# Mutating an antibody Fv against a helix-turn-helix domain protein

The starting design was an antibody Fv that sat against a helix-turn-helix domain protein, using all three heavy-chain CDRs and CDR-L3. Every structure and binding effect described here came from computed models of the complex, not from measurement.

Target: MPAHSPKFLFGKSIRTLREERGYSQEELAERAGLHRNYVGGIERGERNVGLENIVKLAKALSVKSRDLFESLP

Starting design: VH: QVQLVQSGAEVKKPGSSVKVSCKASGYTYYNLLINWVRQAPGQGLEWMGEIDLYYGNTYYNEKFKAKATITADKSTSTAYMELSSLRSEDTAVYYCARLGHGRIIAFAYWGQGTTVTVSS VL: DIQMTQSPSSLSASVGDRVTITCRASQDISKYLNWYQQKPGKAPKLLIYYADKLQSGVPSRFSGSGSGTDFTFTISSLQPEDIATYFCQQKGSFSWTFGGGTKVEIK

The predicted pose of the binder on its target:
């Protein structure tokens, strides 16, 4: 019973919040000041996201940073 | 429950300015965005812009960039819209609105509207 | 900017009639189209979101359909309380656009 990785769980949270706002990955990237490919990689669990980029994502999604971690241990 | 309560009606002279408020209450700290919508008498609805109540990020409809300044006070959960250099064509009802919960990508919550009348 | 063309601009129908309103987008907007009802002196009320999903508390006589550029809103059996103006709305990148509205009256 392997648990999902933190990167996968975080990426799923980002995708869920993005879709709840009707943002494309391109729109989220623009709002966050990030590259679209980076956002795609985050959502697929392929990126270990640094703290500064976590804060950029929270601002772009209009949530507090803590809300990005609801599904993580 | 989510509520949006707007400031009262305003009567203004041409050339003056007005500041409309929209106070958000009820549970939904996950949904920090407030949208502003205009409706001139007998006319349709026009989206004017949005603001994030916590971070203050704004996006404007290009048509209204020079007319409107949207701000927020996160300590009171209140959005403001200031209209400058008022003209008679700025006479309208101004609404604030919020997205629905979850995947409701639509304005599910509306303020009661603020009537701004610009006349000599 | 995406243009929304809503038709008709007004209509009259009898109680019990089926009423159909259309919106056409100038570009493919997938299913990101909503429908609102507005009664005189009141704020708009959300009826339908994501083209065909009924908002909670909205009577089942209201429905929506469509995808891409062509969208339809239907009242299956018009009631006296359905006298209102109806608006479509789409979500774009960094923007929202409303249709011109359809005033529905009882004859």
């Amino acid at each position: 019973m392997p648990a999902h990785s933190p990167k996968f769980l975080f990426g799923k949270s980002i995708r869920t919040l993005r879709e709840e706002r009707g943002y494309s990955q391109e729109e989220l990237a623009e709002r966050a000041g990030l590259h679209r490919n980076y956002v795609g990689g985050i959502e697929r669990g392929e990126r270990n996201v640094g703290l500064e980029n976590i804060v950029k994502l929270a601002k772009a999604l209009s949530v507090k940073s803590r809300d990005l971690f609801e599904s993580l241990p | 429950q989510v509520q949006l309560v707007q400031s009262g009606a305003e009567v203004k002279k041409p050339g003056s300015s007005v500041k409309v408020s929209c106070k958000a209450s009820g549970y939904t700290y996950y949904n920090l965005l407030i949208n502003w919508v205009r409706q001139a008498p007998g006319q349709g609805l026009e989206w004017m812009g949005e603001i994030d109540l916590y971070y203050g990020n704004t996006y404007y409809n290009e048509k209204f960039k020079a007319k409107a300044t949207i701000t927020a006070d996160k300590s009171t959960s209140t959005a403001y819209m200031e209209l400058s250099s008022l003209r008679s064509e700025d006479t309208a009802v101004y609404y604030c609105a919020r997205l629905g919960h979850g995947r409701i990508i639509a304005f599910a919550y509306w303020g009661q509207g603020t009537t701004v009348t610009v006349s000599s | 900017d995406i243009q929304m063309t809503q038709s008709p601009s007004s209509l009259s129908a009898s109680v019990g009639d089926r009423v159909t309103i259309t919106c056409r987008a100038s570009q493919d907007i997938s299913k990101y189209l909503n429908w609102y009802q507005q009664k005189p002196g009141k704020a708009p009320k959300l009826l339908i979101y994501y083209a065909d999903k009924l908002q909670s508390g909205v009577p089942s006589r209201f429905s929506g359909s469509g995808s891409g550029t062509d969208f339809t809103f239907t009242i299956s059996s018009l009631q006296p309380e359905d006298i209102a103006t109806y608006f479509c709305q789409q979500k774009g990148s960094f923007s929202w656009t409303f249709g011109g509205g359809t005033k529905v009256e009882i004859k």

Binder residues carry the prefix H: (heavy) or L: (light) and are numbered sequentially along each chain; target residues have no prefix.

CDR-H1 and CDR-H2 gathered around the target's S62–K64 loop, with H:Y55 also reaching the helical residues A58 and K59. CDR-H3 lay along E19–G22, where H:R103 formed a salt bridge with E19. On a nearby helix, L:K91 paired with E27, H:E50 paired with R31, and L:F94 rested across E27, E30 and R31.

1. H:Y30R replaced a CDR-H1 tyrosine whose backbone hydrogen-bonded to R21. The mutant was predicted to bind better and became the baseline. Arginine kept that bond, touched L17 and formed salt bridges with E20 and E70, probably exploiting negative charge that tyrosine had left unused.

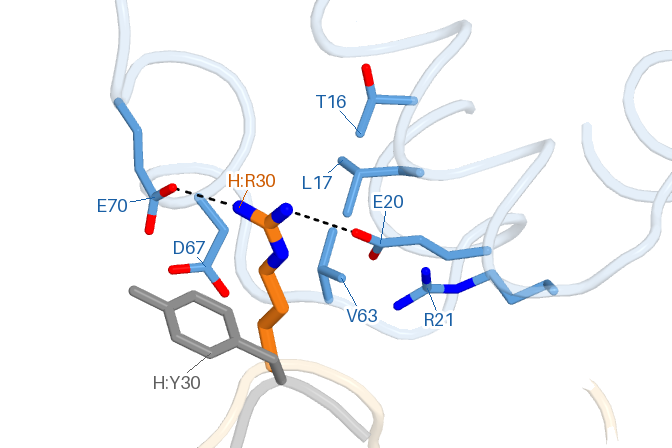
H:Y30R, with the old side chain in gray, the new one in orange, and target residues including L17, E20, R21 and E70 in blue. Throughout, dashed lines are the polar contacts of just the one model drawn; the text goes by what most predictions agree on, which may be fewer bonds.

2. L:S93R changed a CDR-L3 serine that only grazed E27. The modelled interface improved, and the mutation was carried forward. Arginine lay against E26 and E27 and formed a salt bridge with E30, although H:R30 lost its backbone bond to R21. A long, positive side chain apparently suited this acidic helix face.

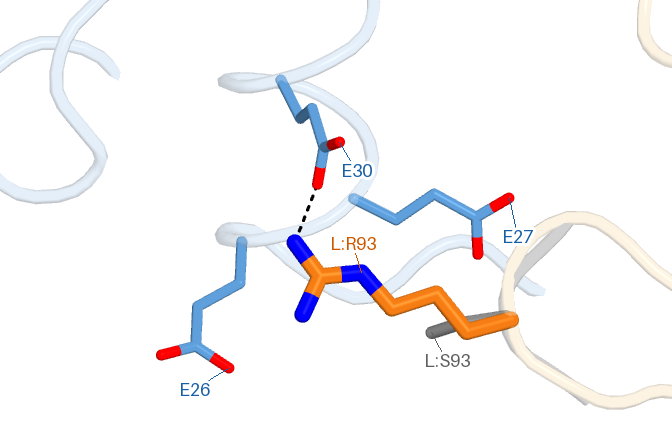
L:S93R with target residues E26, E27 and E30.

3. H:L32Y enlarged a CDR-H1 leucine that touched S62 and V63 and shared a backbone-to-backbone hydrogen bond with S62. Predicted binding was essentially unchanged, so the baseline stood. Tyrosine made similar contacts, and the shifts elsewhere brought no net benefit, suggesting that leucine was already large enough.

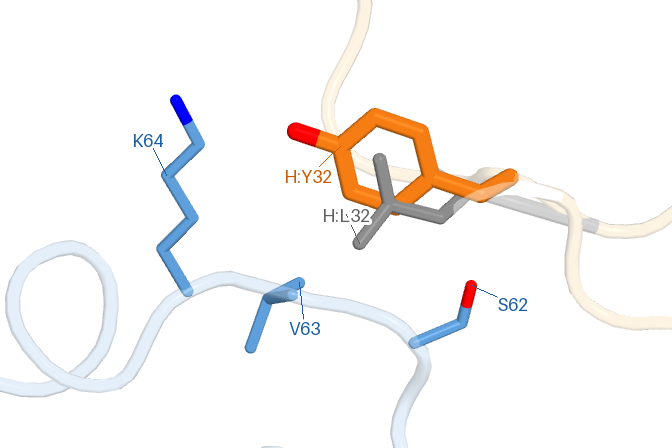
H:L32Y beside the target's S62, V63 and K64.

4. H:Y55L replaced the CDR-H2 tyrosine that lay against A58, K59 and V63 and hydrogen-bonded to the V63 backbone. The result was a large predicted loss, and tyrosine stayed. The mutant could not be placed reliably on the target, so its contacts were unknown. Losing both ring and hydroxyl may have removed an anchor.

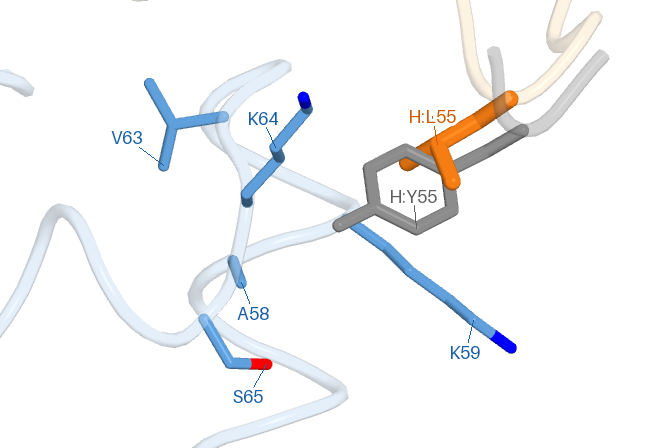
H:Y55L with target residues A58, K59 and V63.

5. H:Y55V put a short, branched side chain in place of the same tyrosine and its contacts with A58, K59 and V63. It was predicted to bind far worse than the baseline and was dropped. Again no dependable binding geometry emerged, suggesting that hydrophobicity alone was insufficient here.

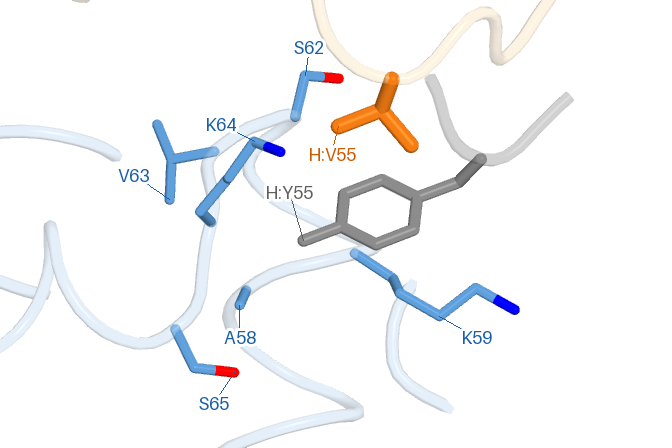
H:Y55V with target residues A58, K59, S62 and V63.

6. H:D52S shortened a CDR-H2 aspartate that pressed against S62 and hydrogen-bonded to it. This mutant outperformed the baseline in silico and replaced it. Serine kept the hydrogen bond, while H:Y55 gained contact with S62 and H:N57 with K59. The smaller, neutral residue may have let the loop settle closer.

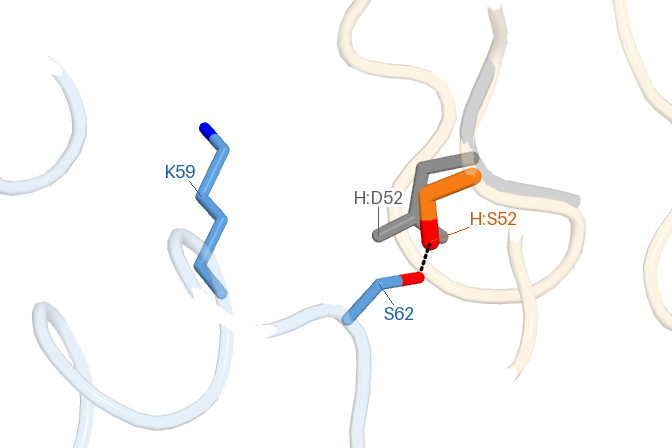
H:D52S near the target's K59 and S62.

7. H:L33P introduced proline where a CDR-H1 leucine rested on S62. The modelled interface deteriorated sharply, and leucine was retained. Proline only brushed Y23 and S62, and despite some new contacts elsewhere, H:L32 lost its packing and backbone bond with S62. Proline's constrained backbone probably distorted the loop.

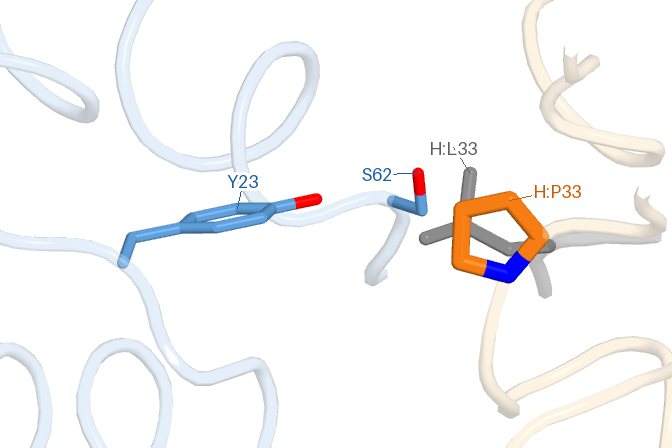
H:L33P with target residues Y23 and S62.

8. H:Y55F removed the hydroxyl from the tyrosine that now touched A58, K59, S62 and V63 and bonded to the V63 backbone. The mutation was predicted to weaken binding and was discarded. Phenylalanine preserved the packing but not the hydrogen bond. Since the loss was milder than with leucine or valine, ring and hydroxyl both appeared to contribute.

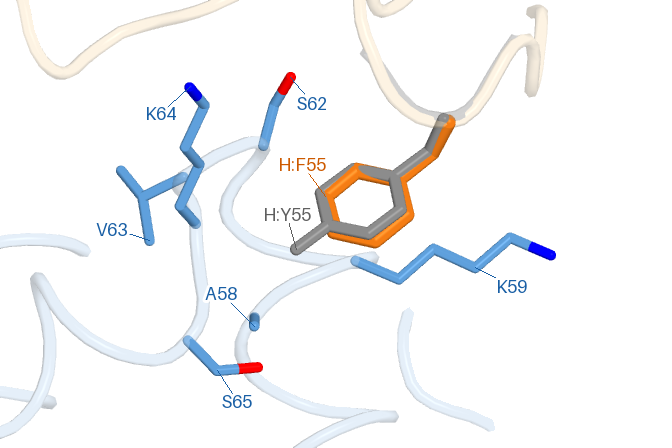
H:Y55F with target residues A58, K59, S62 and V63.

9. L:F94M exchanged the CDR-L3 phenylalanine that spanned E27, E30 and R31 and bonded to E27 through its backbone. The mutant matched the baseline in silico and was not adopted. Methionine reproduced those contacts, so an aromatic ring seemed unnecessary.

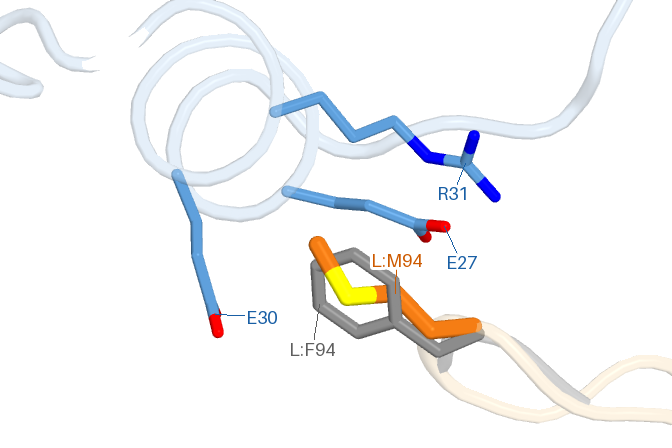
L:F94M beside the target's E27, E30 and R31.

10. H:Y54Q replaced a CDR-H2 tyrosine lying against K64. A predicted loss followed, leaving the baseline in place. Glutamine hardly touched K64, presumably because it lacked a broad, flat face to cover the lysine's hydrocarbon stem.

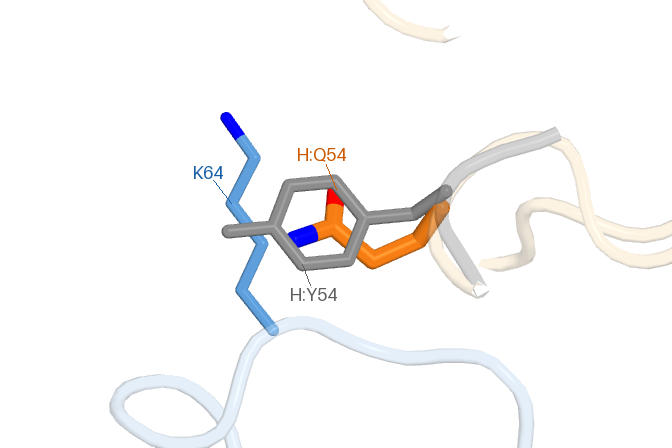
H:Y54Q with target residue K64.

11. H:N31S trimmed a CDR-H1 asparagine in contact with R21. The mutant underperformed in silico and was set aside. Serine made only glancing contact with R21 and S62 and was probably too short to fill the space.

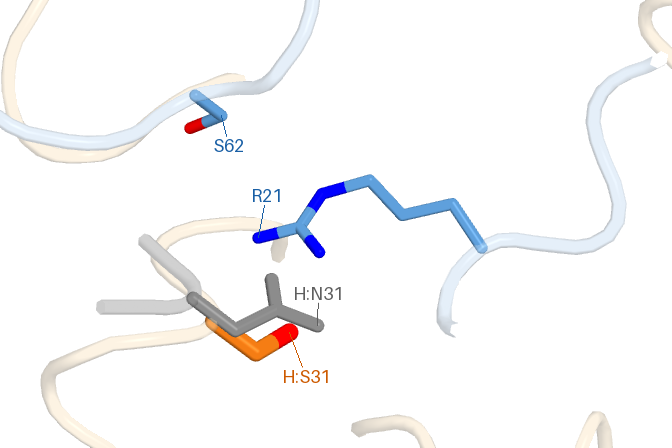
H:N31S near the target's R21 and S62.

12. L:K91V replaced a CDR-L3 lysine that touched Y23 and paired with E27 but also sat near the positive R31. Predicted binding weakened, so lysine remained. Valine made no lasting target contact, and L:R93 lost contact with E27, although H:E50 gained a hydrogen bond to Y23. The lysine's salt bridge and packing likely outweighed any repulsion from R31.

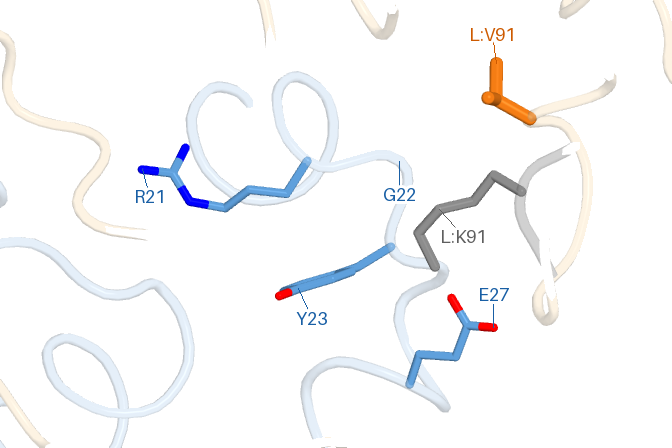
L:K91V with target residues R21, G22, Y23 and E27.

13. H:I105G removed the CDR-H3 side chain that covered R21 and G22. The modelled interface deteriorated, and the baseline was kept. Glycine formed a backbone-to-backbone hydrogen bond with E20, but the isoleucine's packing vanished, as did the salt bridge from H:R103 to E19. Isoleucine may also have steadied the loop.

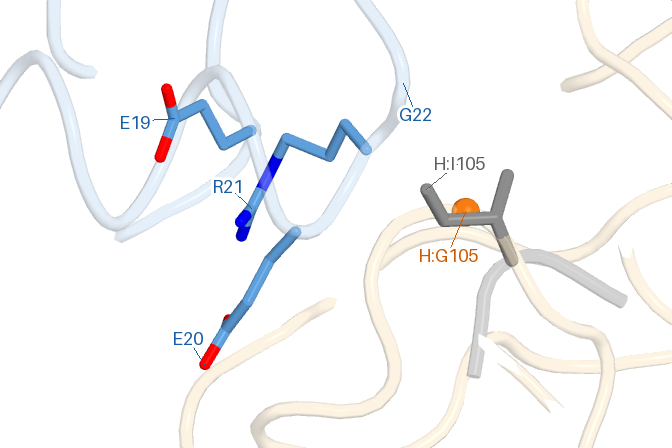
H:I105G alongside target residues E19 through G22.

14. L:F94V substituted valine for the phenylalanine across E27, E30 and R31. This mutant was predicted to bind worse and went no further. Valine merely skimmed E27 and R31, the backbone bond to E27 disappeared, and L:K91 lost its hold on Y23 and E27. Given that methionine was tolerated, reach seemed to be the requirement.

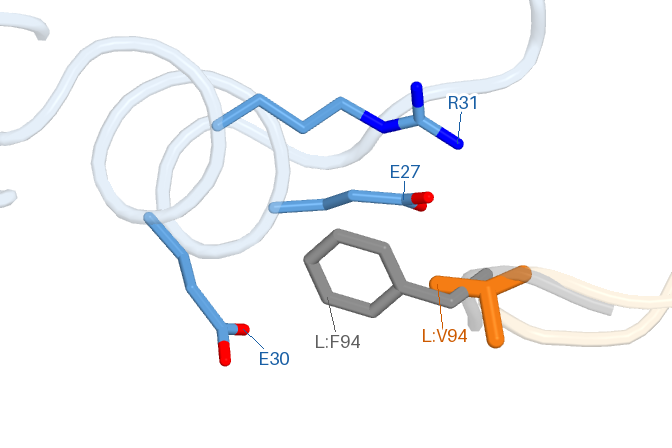
L:F94V with target residues E27, E30 and R31.

15. H:L32N placed a polar amide where leucine touched S62 and V63. It underperformed the baseline in silico and was not kept. Asparagine hydrogen-bonded to the S62 backbone but gave up the packing that leucine and tyrosine had both supplied, which probably explained the difference.

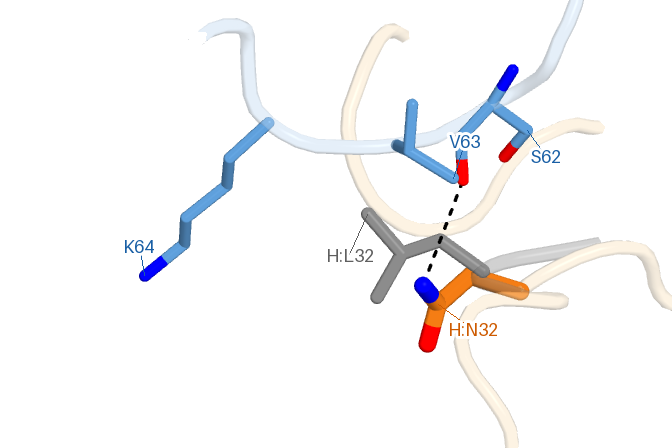
H:L32N beside the target's S62, V63 and K64.

16. H:L99D put a negative charge at a CDR-H3 position that only lightly touched E20 and R21. The mutation was predicted to weaken binding, and leucine stayed. Aspartate found no stable partner on the target, and L:K91 lost contact with Y23. These small changes did not clearly explain the result; repulsion from E20 or burial of the charge may have contributed.

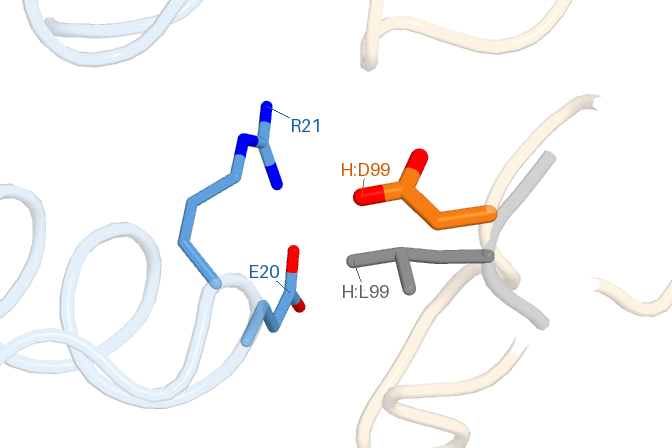
H:L99D near the target's E20 and R21.

17. H:L33I swapped the leucine resting on S62 for its isomer. Predicted binding held about level, and the baseline was unchanged. Isoleucine maintained the S62 contact, suggesting that either branching pattern fitted.

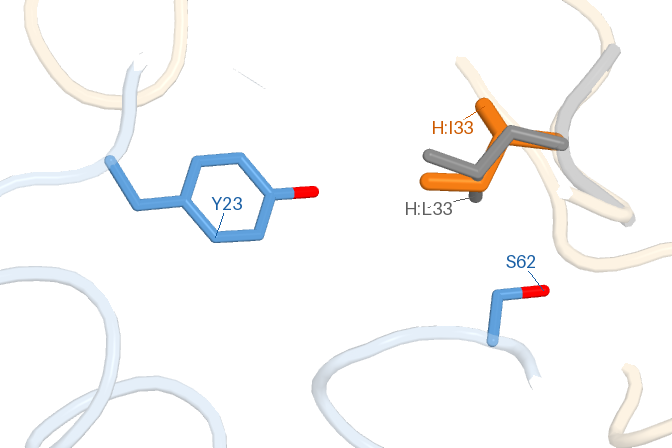
H:L33I with target residues Y23 and S62.

The best design was H:Y30R/H:D52S/L:S93R. Its interface was modelled with confidence, and it was predicted to bind far better than the starting Fv.

Final design: VH: QVQLVQSGAEVKKPGSSVKVSCKASGYTYRNLLINWVRQAPGQGLEWMGEISLYYGNTYYNEKFKAKATITADKSTSTAYMELSSLRSEDTAVYYCARLGHGRIIAFAYWGQGTTVTVSS VL: DIQMTQSPSSLSASVGDRVTITCRASQDISKYLNWYQQKPGKAPKLLIYYADKLQSGVPSRFSGSGSGTDFTFTISSLQPEDIATYFCQQKGRFSWTFGGGTKVEIK

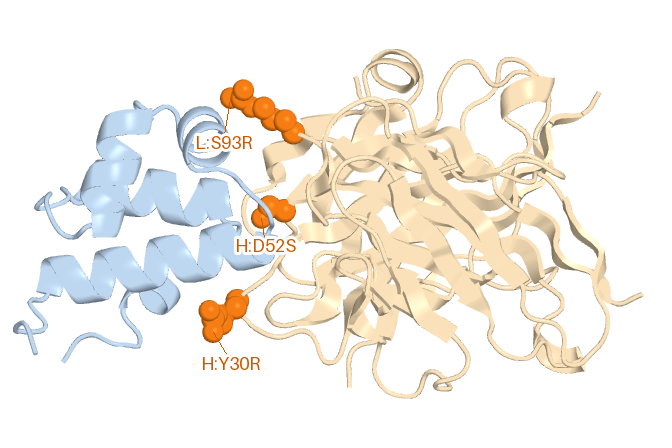
The final complex, with the target in pale blue, the binder in pale orange and the side chains of H:Y30R/H:D52S/L:S93R as orange spheres.

Against this target, the predictions favored long, positive side chains facing the glutamates: H:R30 at E20, H:R103 at E19, L:K91 at E27 and L:R93 at E30. Around the S62–K64 loop they favored close packing supported by hydrogen bonds. That meant tyrosine at H:55 for both ring and hydroxyl, tyrosine over glutamine at H:54, serine over aspartate at H:52, leucine or tyrosine at H:32, and leucine or isoleucine at H:33. Across E27, E30 and R31, L:94 did best with the reach of phenylalanine or methionine.

The models argued most strongly against aliphatic replacements for H:Y55 and proline at H:33. They also disfavored shortening H:N31, H:I105 or L:F94, replacing L:K91 with valine, and introducing asparagine at H:32 or aspartate at H:99.